# Minibinder variants against an Arachnia propionica TetR/AcrR family transcriptional regulator

Target sequence: MSRMSAEQRRHQVLTAATHEFARSGYHGASTQAIAARVGVSQPYLFQLFGSKLQLFIATWQLCCDRIEAVLLEAAENATAAEPGQALATAYDALLSKEKELLTLQLQAWAASCTDEEIREVVAQRFERIWRLVGSLSGASTEVVGDMMGGWVLYNVAAALQLDEIGQCTVTRAWQRSSGSR

Starting binder: MLIEELKKMSAEELVKLYIEYDKEFMESYYKENGLPPKYDDEDLYEILQNPDFVEKYGEEKFKELIIQGFFNN

A model of the two together, with the target as the first chain:
Amino acid sequence: MSRMSAEQRRHQVLTAATHEFARSGYHGASTQAIAARVGVSQPYLFQLFGSKLQLFIATWQLCCDRIEAVLLEAAENATAAEPGQALATAYDALLSKEKELLTLQLQAWAASCTDEEIREVVAQRFERIWRLVGSLSGASTEVVGDMMGGWVLYNVAAALQLDEIGQCTVTRAWQRSSGSR
Amino acid sequence: MLIEELKKMSAEELVKLYIEYDKEFMESYYKENGLPPKYDDEDLYEILQNPDFVEKYGEEKFKELIIQGFFNN
Repeated sequence: MSRMSAEQRRHQVLTAATHEFARSGYHGASTQAIAARVGVSQPYLFQLFGSKLQLFIATWQLCCDRIEAVLLEAAENATAAEPGQALATAYDALLSKEKELLTLQLQAWAASCTDEEIREVVAQRFERIWRLVGSLSGASTEVVGDMMGGWVLYNVAAALQLDEIGQCTVTRAWQRSSGSR
Repeated sequence: MLIEELKKMSAEELVKLYIEYDKEFMESYYKENGLPPKYDDEDLYEILQNPDFVEKYGEEKFKELIIQGFFNN
């Protein structure tokens, strides 16, 4: 009988943590519940990550890595004529399929309002994604700002279950900024 | 349970106590969330017997992790 490696366990914990943090926020999530969802002990969880804060940060980093990977893949598959639209479509598809990533973003933004260490990490990754979108799309700073603003509105609309508003915002922001000047 | 009493216990005693403490929580969590039971108390015994961890951090750090598990949310 093979035993799961520490790296495999770490990834299982991050998947469970995504679920619990997305549902309950940083302050409301229970590390005991996260451990139970995986089937490990809470002390083992602390041995892997050190603290609830470090677990949240690692969970956030994984979420951002997922988003960046999707954007990179979309850019590789896009035609040169429409790279920004490819990014917008890929982002919308990702969050439609993986709703917990969307809600985790909102919970991280909320936690950033009261925790400076969370805010620094969350801000760093937001800026990194901003620059990635600019570099992959080739768009001006103004167009990137409009696209990112549309994604923020998409996240809010999805959380409030305003599906018509959310479905239109990312694509329309790109279309208004890039094509119809 | 007082933290000072836990600190006086051996690592093996703490592991056994923690497993009993956590078992009811885990059973309740699985019922509430519609999940099949998942119990892996071997992780604590494996950590306790892990020569790399004991050599690097010592038994007292392992006991601190278990004690932290009683009191963190």

All structures here, and every gain, loss or lack of change in binding, were computed rather than measured.

## I47Q

The I47Q variant was predicted to bind about as well as its parent, the starting design. In helix 3, I47 had packed against target Y44. Glutamine kept that contact, reached target V40 and hydrogen-bonded to the backbone of target S41. Losses elsewhere, including the salt bridge from binder D40 to target R9, may have offset these gains. The parent stayed.

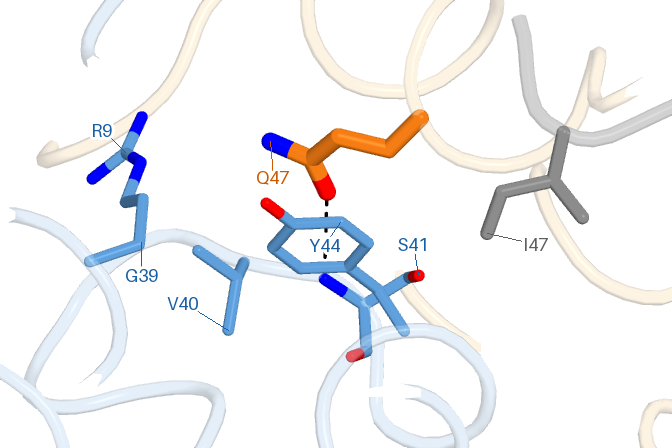
I47Q near target V40, S41 and Y44, with the old binder laid onto the new pose, the old side chain gray, the new one orange and target residues blue. Throughout, dashed lines are the polar contacts of just the one model drawn; the text follows the consensus of the predictions, so the two can differ.

## L44R

According to the prediction, L44R bound worse than the parent. Binder L44, in helix 3, had rested against target S41 and P43. The variant could not be placed reliably, so a poor fit for the long, charged arginine was only a guess. It was dropped.

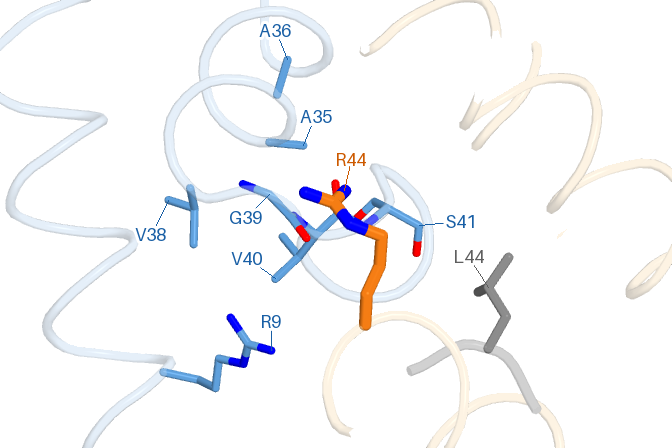
L44R near target G39, V40 and S41, with the variant laid onto the parent's pose.

## D40Q

With D40Q applied, predicted binding stayed about the same. This binder loop residue had formed a salt bridge with target R9 and a backbone hydrogen bond with target G39. Neutral glutamine only grazed both, suggesting that those links contributed little. The parent was retained.

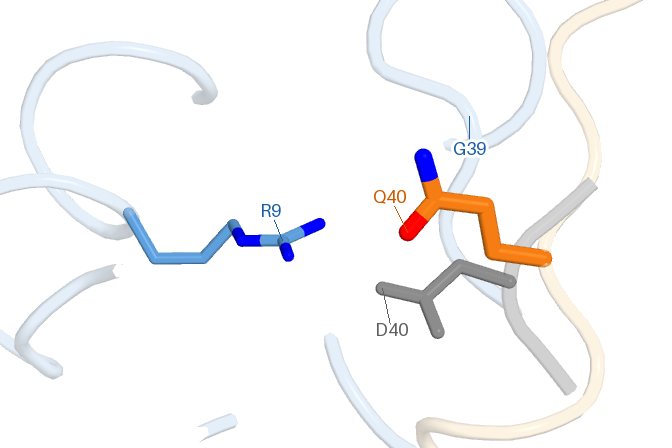
D40Q beside target R9 and G39.

## Q68W/N73L

Q68W/N73L weakened the predicted interaction. Binder Q68, in helix 5, had packed on target F46, while the terminal N73 had only brushed the target. No trustworthy pose emerged for this more hydrophobic pair, leaving the loss unexplained. Neither mutation was kept.

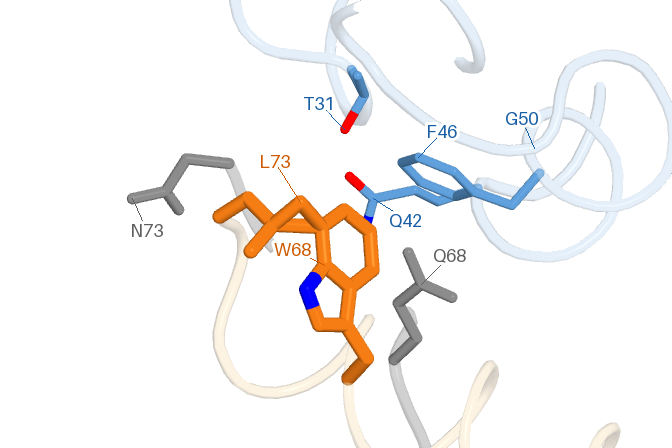
Q68W/N73L near target T31, Q42 and F46.

## Y30R/G69S

Relative to the parent, Y30R/G69S strongly favored complex formation in the model. In helix 2, Y30 had packed on target A36 and hydrogen-bonded to its backbone. Arginine bonded to the backbones of both A36 and R37, plausibly because its several donors suit the exposed carbonyls at a helix end. In helix 5, serine kept glycine's backbone hydrogen bond to target Q42 and added packing on Q42 and P43.

Binder Y18 also gained hydrogen bonds to target Q42, while binder D40 lost its links to target R9 and G39. The two mutations could not be credited separately, and the variant became the parent.

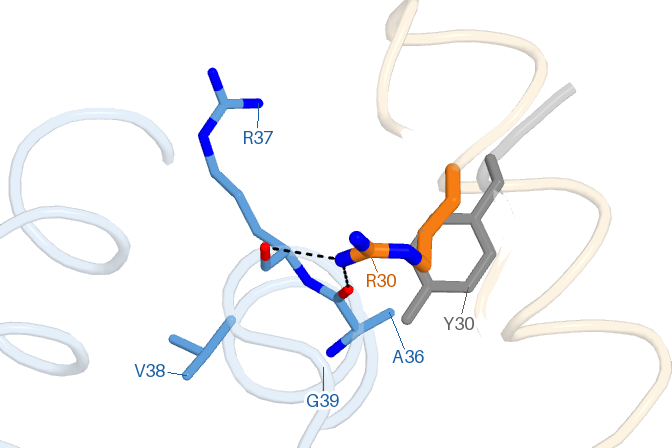
Y30R beside target A36, R37, V38 and G39.

## I47Q/N72I

The I47Q/N72I variant was predicted to bind better. Binder position 47 went from packing on target Y44 and Q47 to packing on V40 and Y44. In the C-terminal loop, isoleucine kept asparagine's contact with target F46, packed on target Q42 and formed a backbone hydrogen bond to it. A nonpolar side chain plausibly suited the aromatic ring of F46. I47Q had been neutral alone, but in a different parent, so the credit remained shared. Both mutations were carried forward.

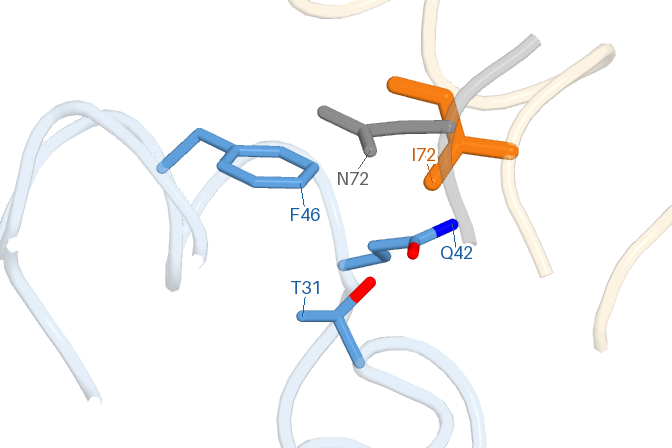
N72I beside target T31, Q42 and F46.

## Y18F

According to the prediction, Y18F bound worse than the parent. Both rings packed from helix 2 onto target S41 and P43, so these contacts did not explain the loss. The tyrosine hydroxyl, which had bonded to target Q42 in an earlier model, may have mattered. Y18 stayed.

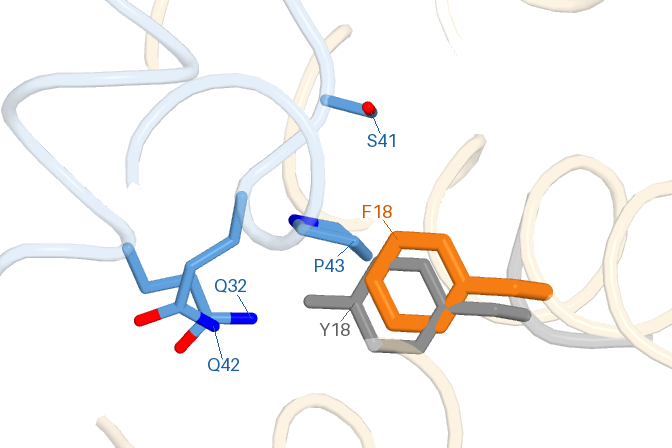
Y18F near target S41, Q42 and P43.

## Q47M

With binder mutation Q47M applied, the modelled interaction weakened. Glutamine had packed on target V40 and Y44, whereas methionine lay against target P43, Y44 and Q47. Binder D43 gained hydrogen bonds to target S41, but binder L44 lost target V40 and binder L48 lost target P43. Glutamine may have seated helix 3 better, and it was retained.

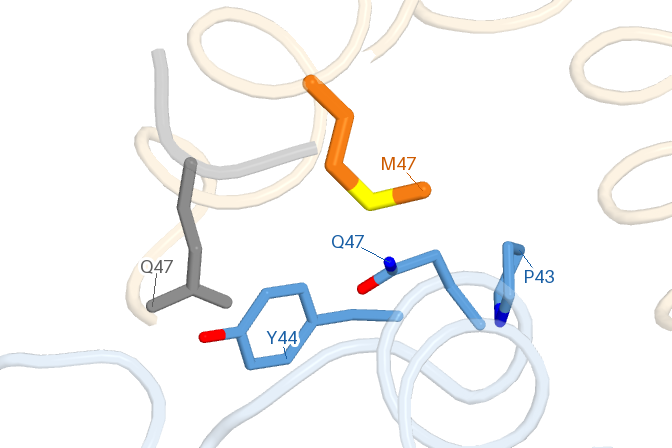
Q47M near target P43, Y44 and Q47, with the old binder laid onto the new pose.

## L44I/F53L

L44I/F53L greatly weakened the predicted interaction. Binder L44 had packed on target V40, but isoleucine, which branches closer to the backbone, only skimmed target S41. In helix 4, F53 had packed on target Q47, and the smaller leucine held no lasting contact. The pose shifted, and binder Q47 lost target V40 and Y44. Either mutation could have unseated the binder, and both were discarded.

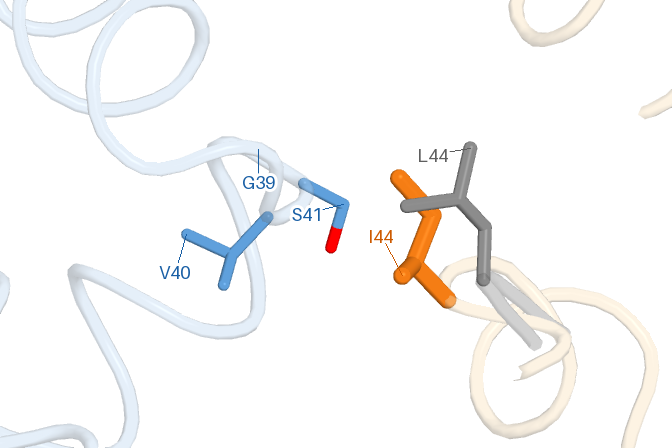
L44I near target G39, V40 and S41.

## E27A/F53I

Relative to the parent, E27A/F53I disfavored complex formation in the model. Binder position 27, in helix 2, had no stable target contact as either residue, and I53 still packed on target Q47. The contacts gave no clear cause, though losing the broad aromatic face or a surface charge might have contributed. The parent stayed.

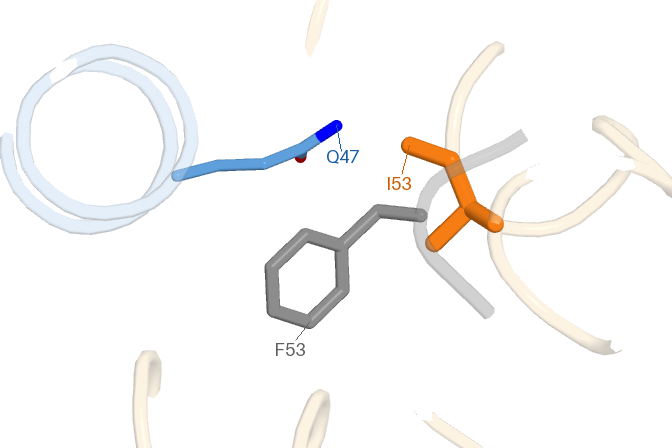
F53I beside target Q47.

## F62H/I66W

The F62H/I66W variant was predicted to bind far worse. Both positions lay in helix 5. Histidine replaced phenylalanine's packing on target Q47 with a hydrogen bond, and tryptophan, like isoleucine, packed on target P43. Nearby, binder S69 lost its packing on target Q42 and binder I72 lost its backbone bond to that residue. Added bulk or polarity may have disturbed the end of the helix. Neither mutation was kept.

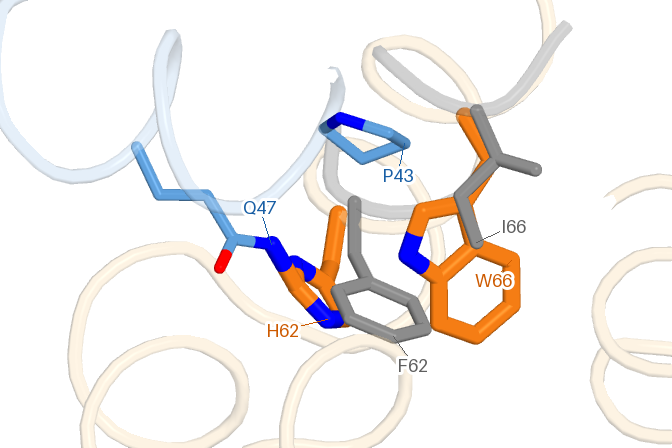
F62H/I66W near target P43 and Q47.

## D22E

According to the prediction, D22E bound better than the parent. From helix 2, aspartate had hydrogen-bonded to target Q32. Glutamate instead packed on target S41 and hydrogen-bonded to both S41 and the backbone of Q42, while binder Y18 gained packing on Q42. The extra methylene probably let the carboxylate reach the start of the target helix, where free backbone NH groups suit a negative charge. This variant became the parent.

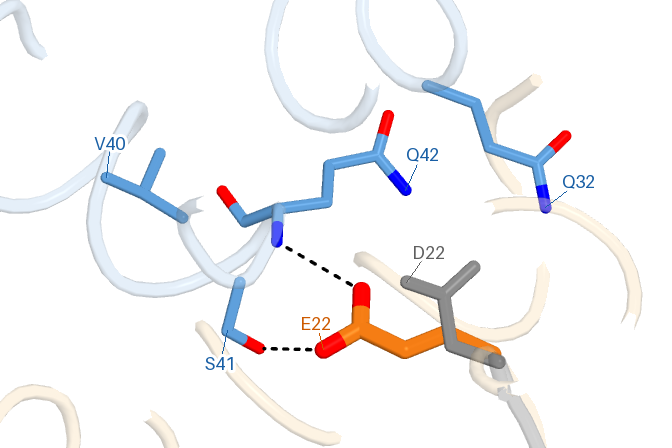
D22E near target Q32, S41 and Q42.

## L44G/Q47I

With L44G/Q47I applied, the modelled interaction weakened sharply. Both helix 3 residues had packed on target V40. Glycine made no persistent contact, and isoleucine kept only target Y44. Binder E22 also lost its hydrogen bond to target S41, and binder L48 lost target S41 and P43. Uncovering V40 was a plausible cause, and glycine may also have loosened the helix. The pair was dropped.

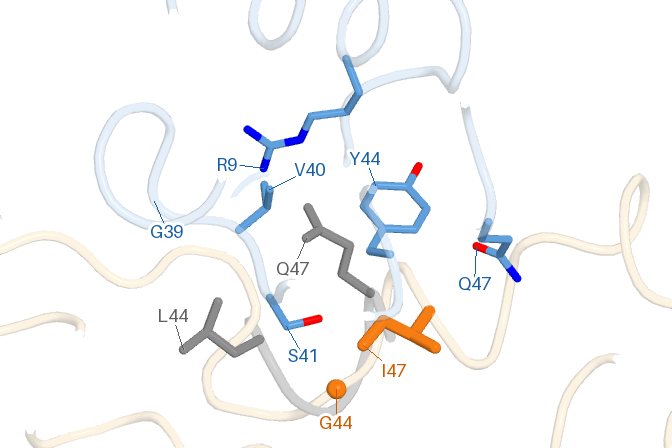
L44G/Q47I near target V40, S41 and Y44.

## E22I/L65I

E22I/L65I weakened the predicted interaction. Isoleucine at binder position 22 could not reproduce glutamate's hydrogen bonds to target S41 and Q42, and only brushed target Q32. In helix 5, L65 had packed on target F46 and Q47, whereas I65 packed on target P43. Either change could have accounted for the loss, and the parent stayed.

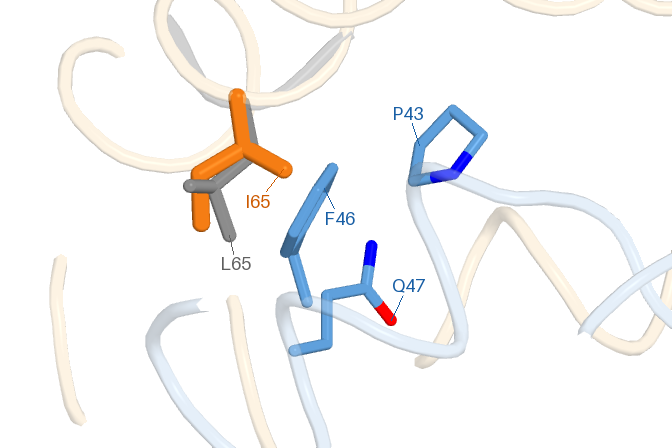
L65I near target P43, F46 and Q47.

## Q47L/F53I

Relative to the parent, Q47L/F53I disfavored complex formation in the model. Leucine at binder position 47 packed on target Y44 and Q47 but left V40, and I53 lost phenylalanine's hold on target Q47. Binder L44 slid from target V40 to S41 and P43, and binder L48 lost both S41 and P43. This resembled the helix 3 rearrangement with Q47M, although F53I could also have contributed. Neither mutation was kept.

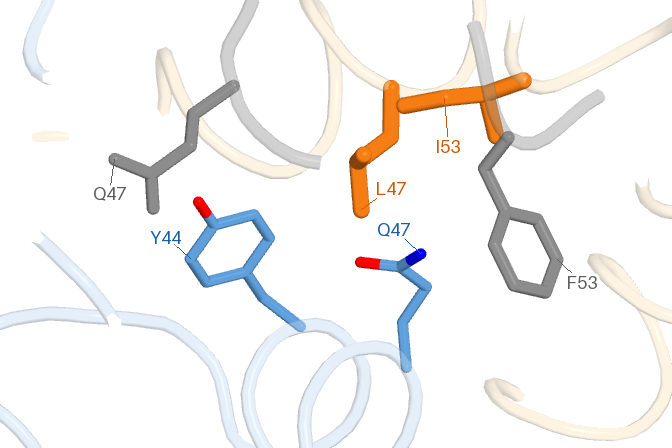
Q47L/F53I near target Y44 and Q47, with the old binder laid onto the new pose.

## The final design and what the target favored

The best design carried D22E, Y30R, I47Q, G69S and N72I. It had a confidently modelled interface and was predicted to bind far better than the start.

Final binder: MLIEELKKMSAEELVKLYIEYEKEFMESYRKENGLPPKYDDEDLYEQLQNPDFVEKYGEEKFKELIIQSFFIN

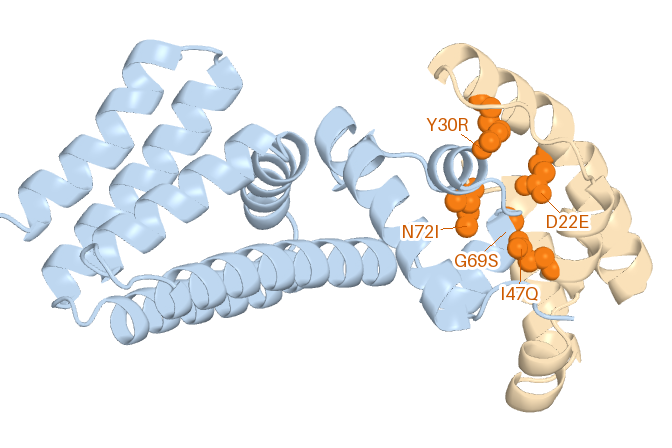
The whole final complex, with the target pale blue, the binder pale orange and side chains that differ from the start as orange spheres.

The predictions favored a binder that surrounded target V40 through Q47. Target S41 and Q42 suited hydrogen-bonding partners: glutamate at binder position 22, tyrosine at 18, and the backbone at 69 and 72. Serine at 69 and isoleucine at 72 added packing on target P43 and F46, respectively. Leucine at binder position 44 and glutamine at 47 covered target V40, while binder F53, L65 and I66 supplied nonpolar packing on target P43, F46 and Q47.

Along helix 2, binder F25, M26 and Y29 covered the patch around target A33 and A36, though they were never varied. Arginine at binder position 30 bonded to the neighboring target backbone. Like S69 and I72, it was introduced only as part of a pair. The salt bridge to target R9 appeared dispensable.

The predictions argued against removing the hydroxyl of binder Y18, putting arginine at 44 or putting methionine at 47. With less certainty, because the mutations came in pairs, they also disfavored other replacements of binder L44, aliphatic residues at 22, 47 or 53, and tryptophan at 66 or 68.